Reshaping a minibinder against a fish CARD protein

The starting design is a 94-residue minibinder whose two helices rest against a CARD domain-containing protein from the fish group Percomorphaceae.

Target sequence, possibly one domain of the protein: MSPQRLSSVRSEFVKRVSEPDLNQLLDELFQDGIINTEEMETAKTKSRADRAREVIDMVLKKGTQASSSLIAHLHELDPHLYQTLNL

Starting design: SELEELRREAERIRRILEILFRIVVPIYVILIRAKRERERLREQGIEAGEGGEGGILSDEEVERLKRIRDILFRIIKRYEQELERVERRIRRLQ

Structure prediction before any mutation:
Amino acid sequence: MSPQRLSSVRSEFVKRVSEPDLNQLLDELFQDGIINTEEMETAKTKSRADRAREVIDMVLKKGTQASSSLIAHLHELDPHLYQTLNL
Amino acid sequence: SELEELRREAERIRRILEILFRIVVPIYVILIRAKRERERLREQGIEAGEGGEGGILSDEEVERLKRIRDILFRIIKRYEQELERVERRIRRLQ
Repeated sequence: MSPQRLSSVRSEFVKRVSEPDLNQLLDELFQDGIINTEEMETAKTKSRADRAREVIDMVLKKGTQASSSLIAHLHELDPHLYQTLNL
Repeated sequence: SELEELRREAERIRRILEILFRIVVPIYVILIRAKRERERLREQGIEAGEGGEGGILSDEEVERLKRIRDILFRIIKRYEQELERVERRIRRLQ
């Protein structure tokens, strides 16, 4: 299941995801209405690794719709990372 | 036993959810690509929305896919709720 698969790759996502990818993911999640302005601004104040933890944890808490959105955006934004995570 | 039946039901629901997830993610990908193409055309001054030609989805096709996606998530939510009920009952019986 999408949230369980995303949860299983949390550590690798945090380790590997780039800061530009995270910023783009935050923008896309905001445009999709998955996260609000406060959530996006708070995440952007954090270091790369903490930002990655915030992004994946927010998405996991919000459920399957949020997780599907993140996975789809990652597929389009960074196909290599998507493949490496084996989502 | 009741416990064995519940465990089989939980596994059936998990398989259904896996199938539904495999359907919905490609729909999101299609919608993401359509949004990017519309933004690209808008930056070039080309009016989008009447398309369908050359692989560009029309506004109506995009809205149909959004409706299909929304329906799929409602179905997913119902199965997630049922799985939670089944798993709670399993925990009580263990």

The binder's first helix lays Phe21, Val25, Tyr28, Val29 and Ile32 along the target's helical stretch from Ser68 to Glu76, while its Arg33 and Arg36 form salt bridges with that glutamate. From the second helix, Phe73, Ile76 and Glu80 meet the target around Thr64.

All structures here are computed, as are the effects on binding, and nothing is measured. Each candidate is built on and compared with the template, the best design so far. Swaps are always in the binder.

1. Ile32→Leu with Arg33→Glu is predicted to bind far worse. In the template, Ile32 lies against the target's Ala72, His73 and Glu76, and Arg33 pairs with that same Glu76. The candidate has no reliable placement. Putting an acid beside an acid is a plausible cause, but the leucine could also be responsible.

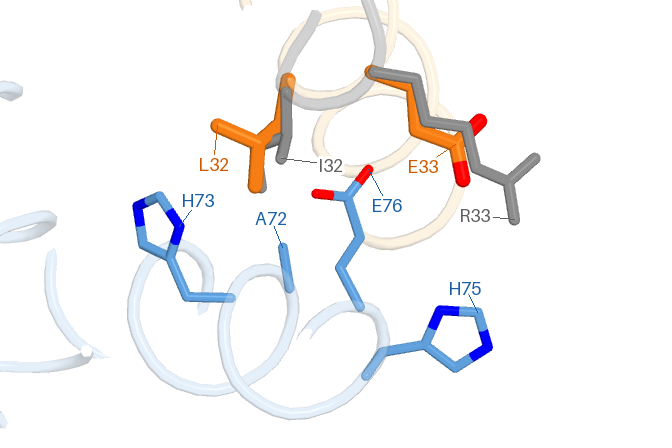
Ile32→Leu and Arg33→Glu near the target's Ala72, His73, His75 and Glu76, with old side chains gray, new ones orange and target residues blue. Only one of the repeated predictions is pictured each time, with dashes for its possible hydrogen bonds; the text counts only contacts that most of the models share.

2. Ile32→Tyr with Glu39→Leu is expected to make a much weaker binder, and no convincing complex emerges. Glu39 only grazes the target's Gln31, whereas Ile32 sits well within the interface. That makes the bulky tyrosine the likelier culprit, though the pairing leaves it unproven.

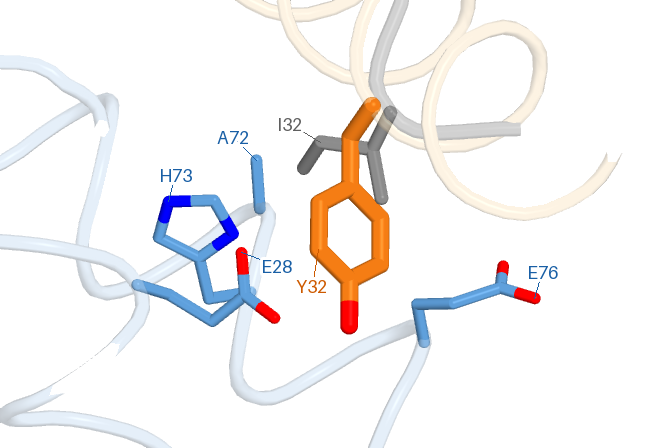
Ile32→Tyr beside the target's Glu28, Ala72, His73 and Glu76.

3. Tyr28→Lys plus Glu80→Asn is predicted to be very harmful. The swaps remove a ring that rests on the target's Ser68, Ser69 and Ala72, and an acid that hydrogen-bonds to its Thr64. Both also make the binder more positive. With the resulting pose uncertain, neither can be singled out.

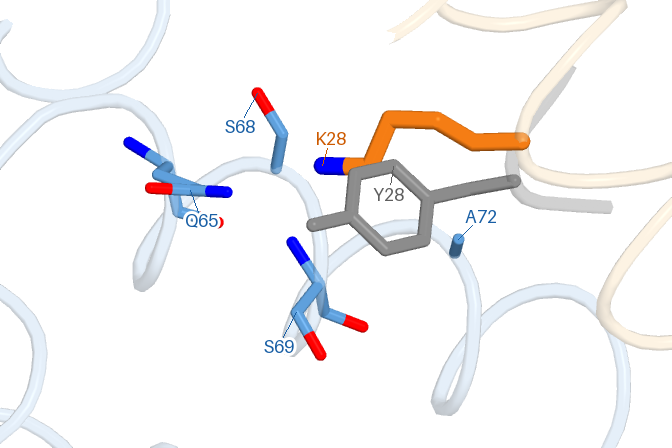
Tyr28→Lys, laid onto the earlier design's pose, near the target's Gln65, Ser68, Ser69 and Ala72.

4. Leu17→Phe is predicted to be harmless, with no real gain either. Neither side chain keeps steady contact with the target, so the larger ring on the first helix seems to add nothing. The template stays.

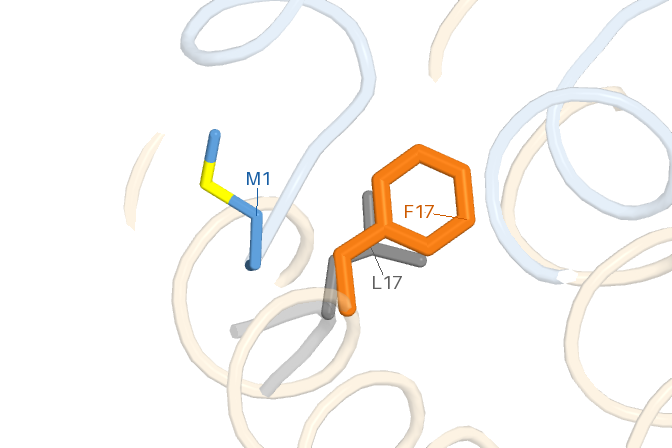
Leu17→Phe and the target's Met1.

5. With Phe73→Asn, the candidate is predicted to bind about as well as the template. The phenylalanine covers the target's Thr64, Gln65 and Ser68, while asparagine reaches only Gln65. Elsewhere, the binder's Lys35 gains a salt bridge to the target's Asp32, and Ile32 slips off the target's Glu76. The ring appears dispensable on this polar patch, but the swap is not kept.

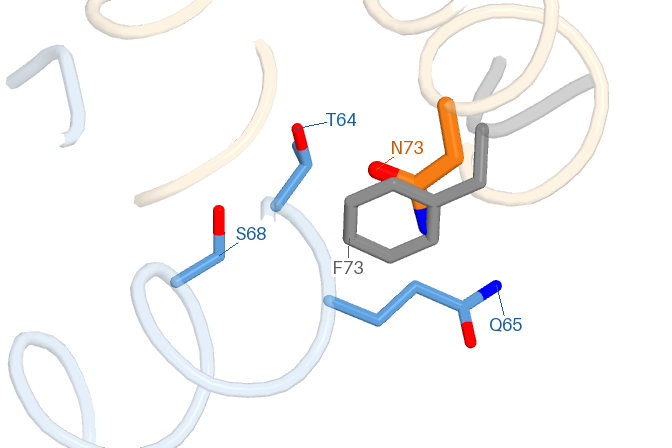
Phe73→Asn beside the target's Thr64, Gln65 and Ser68.

6. Arg33→Asn on its own is expected to give a weaker binder. Arginine both leans on the target's Glu76 and complements its charge. Asparagine is shorter and neutral, and the candidate cannot be placed with confidence. A long, positive side chain seems to matter here.

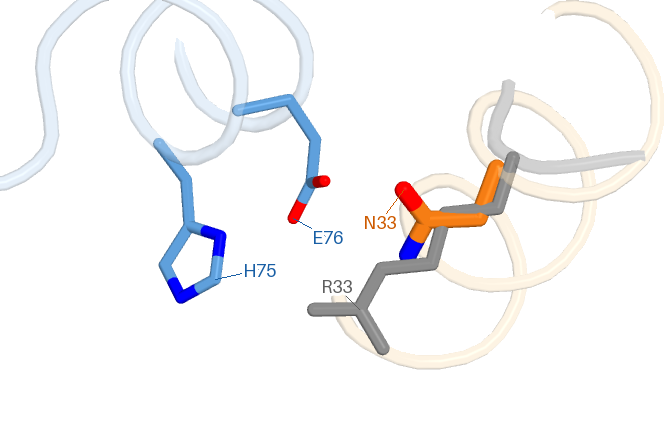
Arg33→Asn near the target's His75 and Glu76.

7. Ile32→Phe is predicted to bind much worse and leaves the pose in doubt. This time the change at position 32 stands alone. The surface formed by the target's Ala72, His73 and Glu76 probably suits isoleucine's compact, branched shape, which a rigid ring cannot reproduce despite being hydrophobic too.

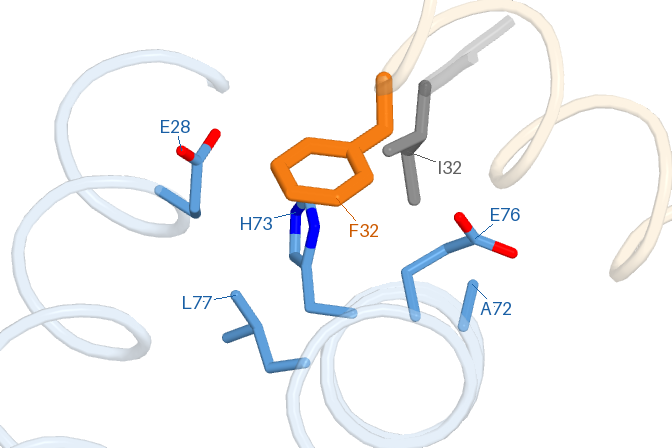
Ile32→Phe among the target's Glu28, Ala72, His73, Glu76 and Leu77.

8. Tyr28→Ser leaves predicted binding about the same. Tyrosine's packing against the target's Ser68, Ser69 and Ala72 shrinks to a faint brush with Ala72. The big ring evidently contributes less than its footprint suggests. The template is unchanged.

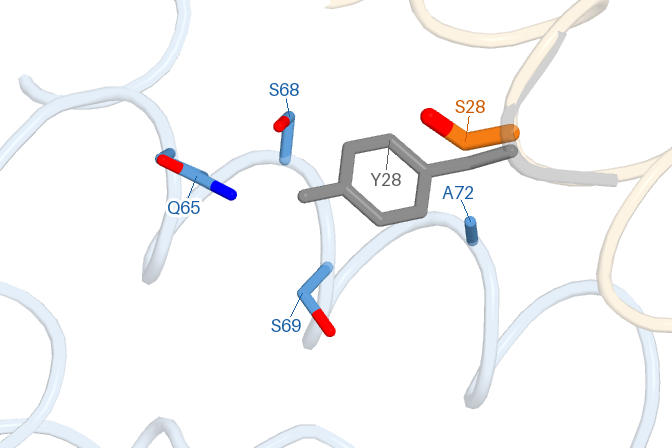
Tyr28→Ser facing the target's Gln65, Ser68, Ser69 and Ala72.

9. Tyr28→Asp is predicted to bind better. The ring's broad packing gives way to a hydrogen bond with the target's Ser68. A short carboxylate is a natural partner for serine, and since simply shrinking the side chain made no difference, the new bond or charge may explain the gain. This candidate becomes the template.

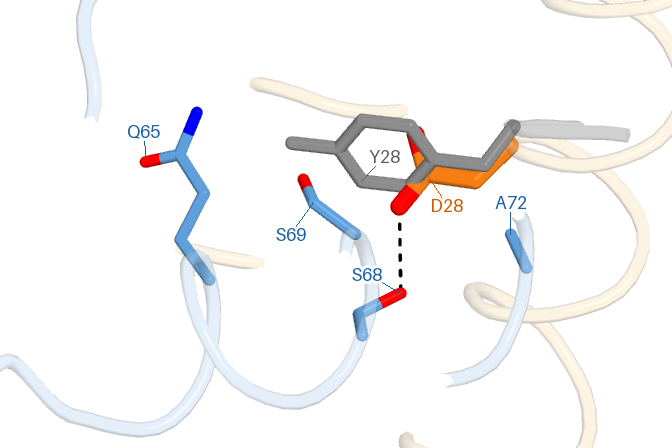
Tyr28→Asp facing the target's Gln65, Ser68, Ser69 and Ala72.

10. Pro26→Ala together with Ala48→Pro is expected to make a far stronger binder. Neither position holds a steady target contact before or after, although the backbone of the binder's Val25 gains a hydrogen bond to the target's Ser68. The benefit is probably structural: proline disrupts helices, so removing it may settle the first helix, while adding it at position 48 may stiffen the loop. Their shares cannot be separated, and both are carried into the new template.

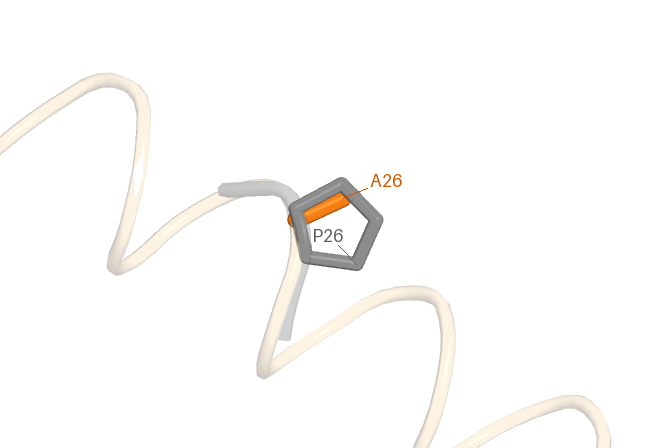
Pro26→Ala, with no target residue close enough to be drawn.

11. Val24→Leu with Asp28→Leu is predicted to be neutral. Leu24 presses on the target's Ser68, which valine only skims, and Leu28 trades aspartate's hydrogen bond for packing on the target's Ser68 and Ala72. The binder's Leu17 also reaches the target's Met1, while Val25's backbone bond and some second-helix contacts disappear. New packing may offset those losses, and the template keeps Val24 and Asp28.

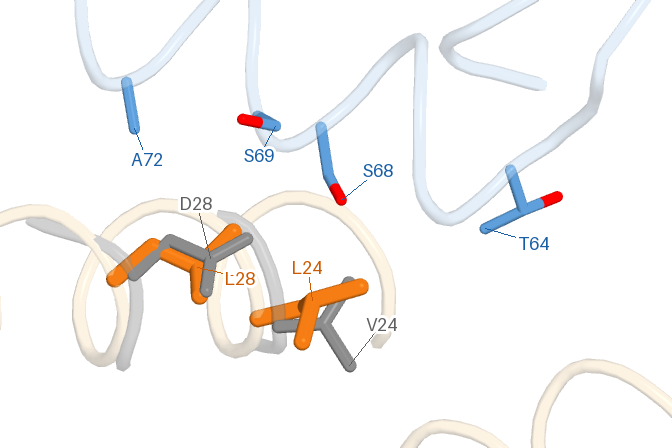
Asp28→Leu and Val24→Leu near the target's Thr64, Ser68, Ser69 and Ala72.

12. Asp28→Thr combined with Ile32→Gln is predicted to bind far worse. Threonine touches the target's Ala72 but lacks aspartate's bond to Ser68. Glutamine stays against the target's Ala72 and His73, even hydrogen-bonding to the histidine, yet loses touch with Glu76. Either swap could contribute, though every replacement of Ile32 so far has accompanied a steep drop.

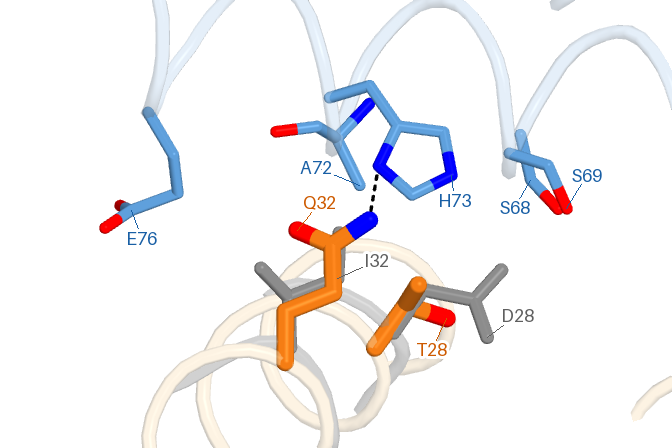
Ile32→Gln and Asp28→Thr along the target's Ser68, Ser69, Ala72, His73 and Glu76.

13. Val29→Thr and Arg36→Ile are together predicted to be very harmful. Valine nestles against the target's Ala72, His75 and Glu76, which the similarly sized but polar threonine only grazes. Isoleucine gives up Arg36's salt bridge to the target's Glu76 and finds no lasting partner. Packing and charge pairing suffer together, so either could account for the result.

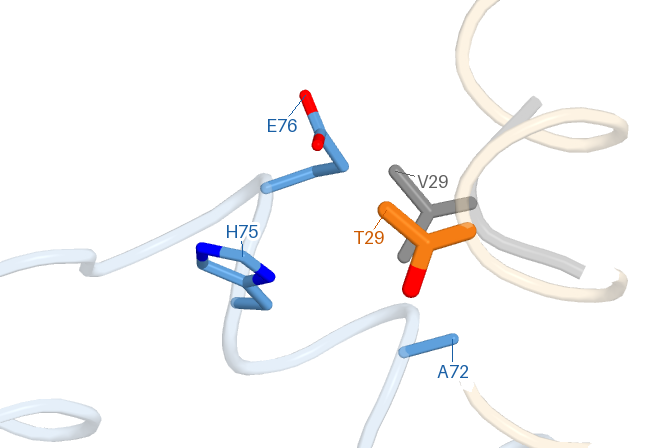
Val29→Thr beside the target's Ala72, His75 and Glu76.

14. Glu18→Asp with Ile76→Met is expected to bind much like the template. The shorter acid preserves the salt bridge that Glu18 makes with the target's Arg5, and methionine takes over isoleucine's packing on the target's Thr64. Val25's backbone bond and Phe73's contact with the target's Ser68 vanish at no evident cost. Neither swap is adopted.

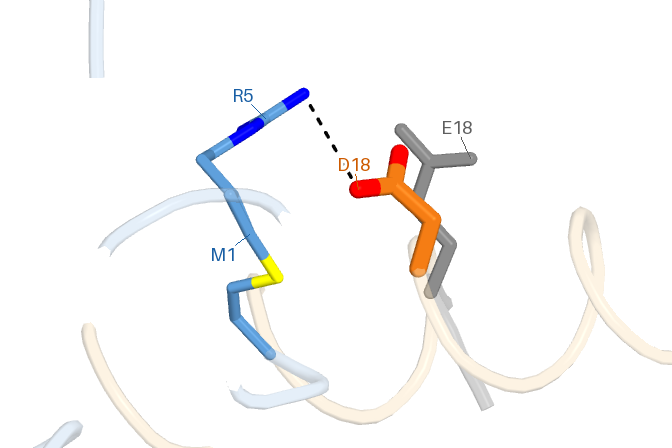
Glu18→Asp near the target's Met1 and Arg5.

15. Phe21→Ser plus Arg33→Asn is expected to yield a much weaker binder. Phe21 fills a site lined by the target's Pro3, Thr64, Ser67, Ser68 and Ile71. Serine instead touches the target's Met1 and hydrogen-bonds to its Ser2, while Asn33 keeps a hydrogen bond to the target's Glu76 in place of a salt bridge. Arg33→Asn was already unfavorable alone, and emptying the ring's site probably adds to the damage.

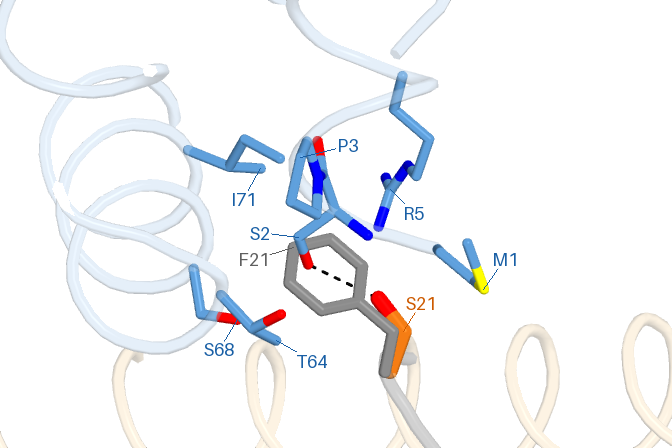
Phe21→Ser among the target's Met1, Ser2, Pro3, Arg5, Thr64, Ser68 and Ile71.

16. Val24→Tyr with Val29→Leu is predicted to bind far worse, and no dependable pose is found. Both swaps enlarge a valine, one at the fringe of the target's Ser68 and the other snug against its Ala72, His75 and Glu76. Crowding is a reasonable guess at either position, although leucine at 24 was tolerated in an earlier pair.

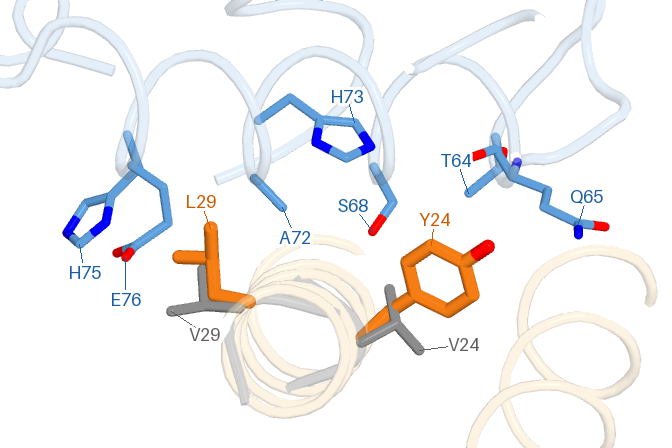
Val29→Leu and Val24→Tyr, laid onto the earlier design's pose, near the target's Thr64, Ser68, Ala72, His75 and Glu76.

17. For Phe21→Leu with Val25→Tyr, the prediction is much worse binding. Leucine leaves the phenylalanine's site and touches only the target's Met1. Tyrosine keeps valine's contact with the target's Ile71 but abandons Ser68 for Ala72 and His75, hydrogen-bonding to the latter. The binder's Glu18 and Asp28 also lose their polar links, while its Lys35 pairs with the target's Glu28. Together the swaps appear to shift the whole helix.

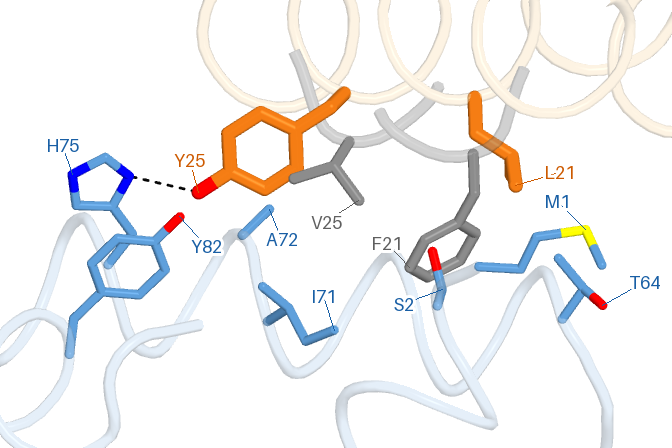
Phe21→Leu and Val25→Tyr near the target's Met1, Ser2, Thr64, Ile71, Ala72, His75 and Tyr82.

18. Ile76→Met alone is predicted to be harmless. Methionine again rests on the target's Thr64, as isoleucine does. Glu18's salt bridge, Val25's backbone bond and Phe73's packing on the target's Ser68 all drop out, suggesting that none is essential. The template stays.

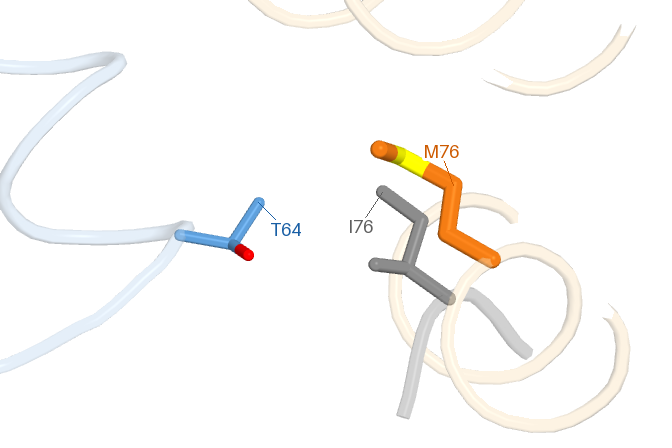
Ile76→Met beside the target's Thr64.

The best design overall is candidate 10, which carries Tyr28→Asp, Pro26→Ala and Ala48→Pro. Its modelled interface is confident, and it is predicted to bind far better than the start.

Final sequence: SELEELRREAERIRRILEILFRIVVAIDVILIRAKRERERLREQGIEPGEGGEGGILSDEEVERLKRIRDILFRIIKRYEQELERVERRIRRLQ

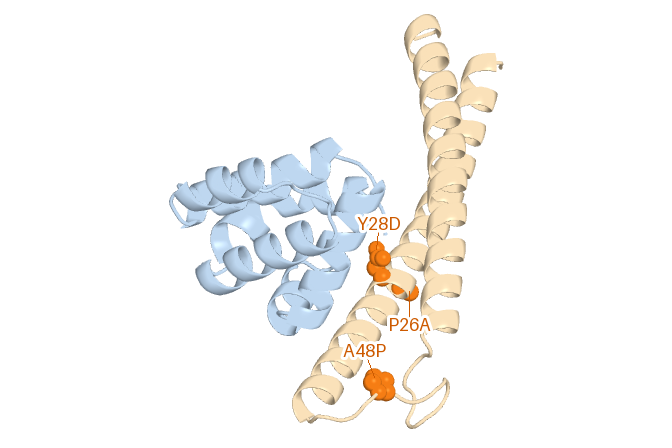
The final complex, with the target pale blue, the binder pale orange and side chains that differ from the start as orange spheres.

The predictions favor a binder whose first helix presents a closely fitted hydrophobic stripe: Phe21 in the site between the target's Pro3 and Ile71, Val25 on its Ser68 and Ile71, and Val29 and Ile32 around its Ala72. Beside that stripe, they favor arginines at binder positions 33 and 36 to meet the target's Glu76. The evidence is cleanest for Ile32 and Arg33, since the others were changed only in pairs.

At binder position 28, aspartate facing the target's Ser68 is preferred to tyrosine or serine, although leucine holds level when paired with Leu24. Alanine at 26 and proline in the loop at 48 are favored as a pair, probably for their effect on the binder's own shape. Binder positions 17, 18, 73 and 76 accept the alternatives tried.

The changes to avoid, by these predictions, are rings in place of the stripe's compact side chains, smaller residues at 21, and loss of positive charge near the target's Glu76. Polar replacements within the stripe also appear only in much weaker predicted binders, even when they make new hydrogen bonds.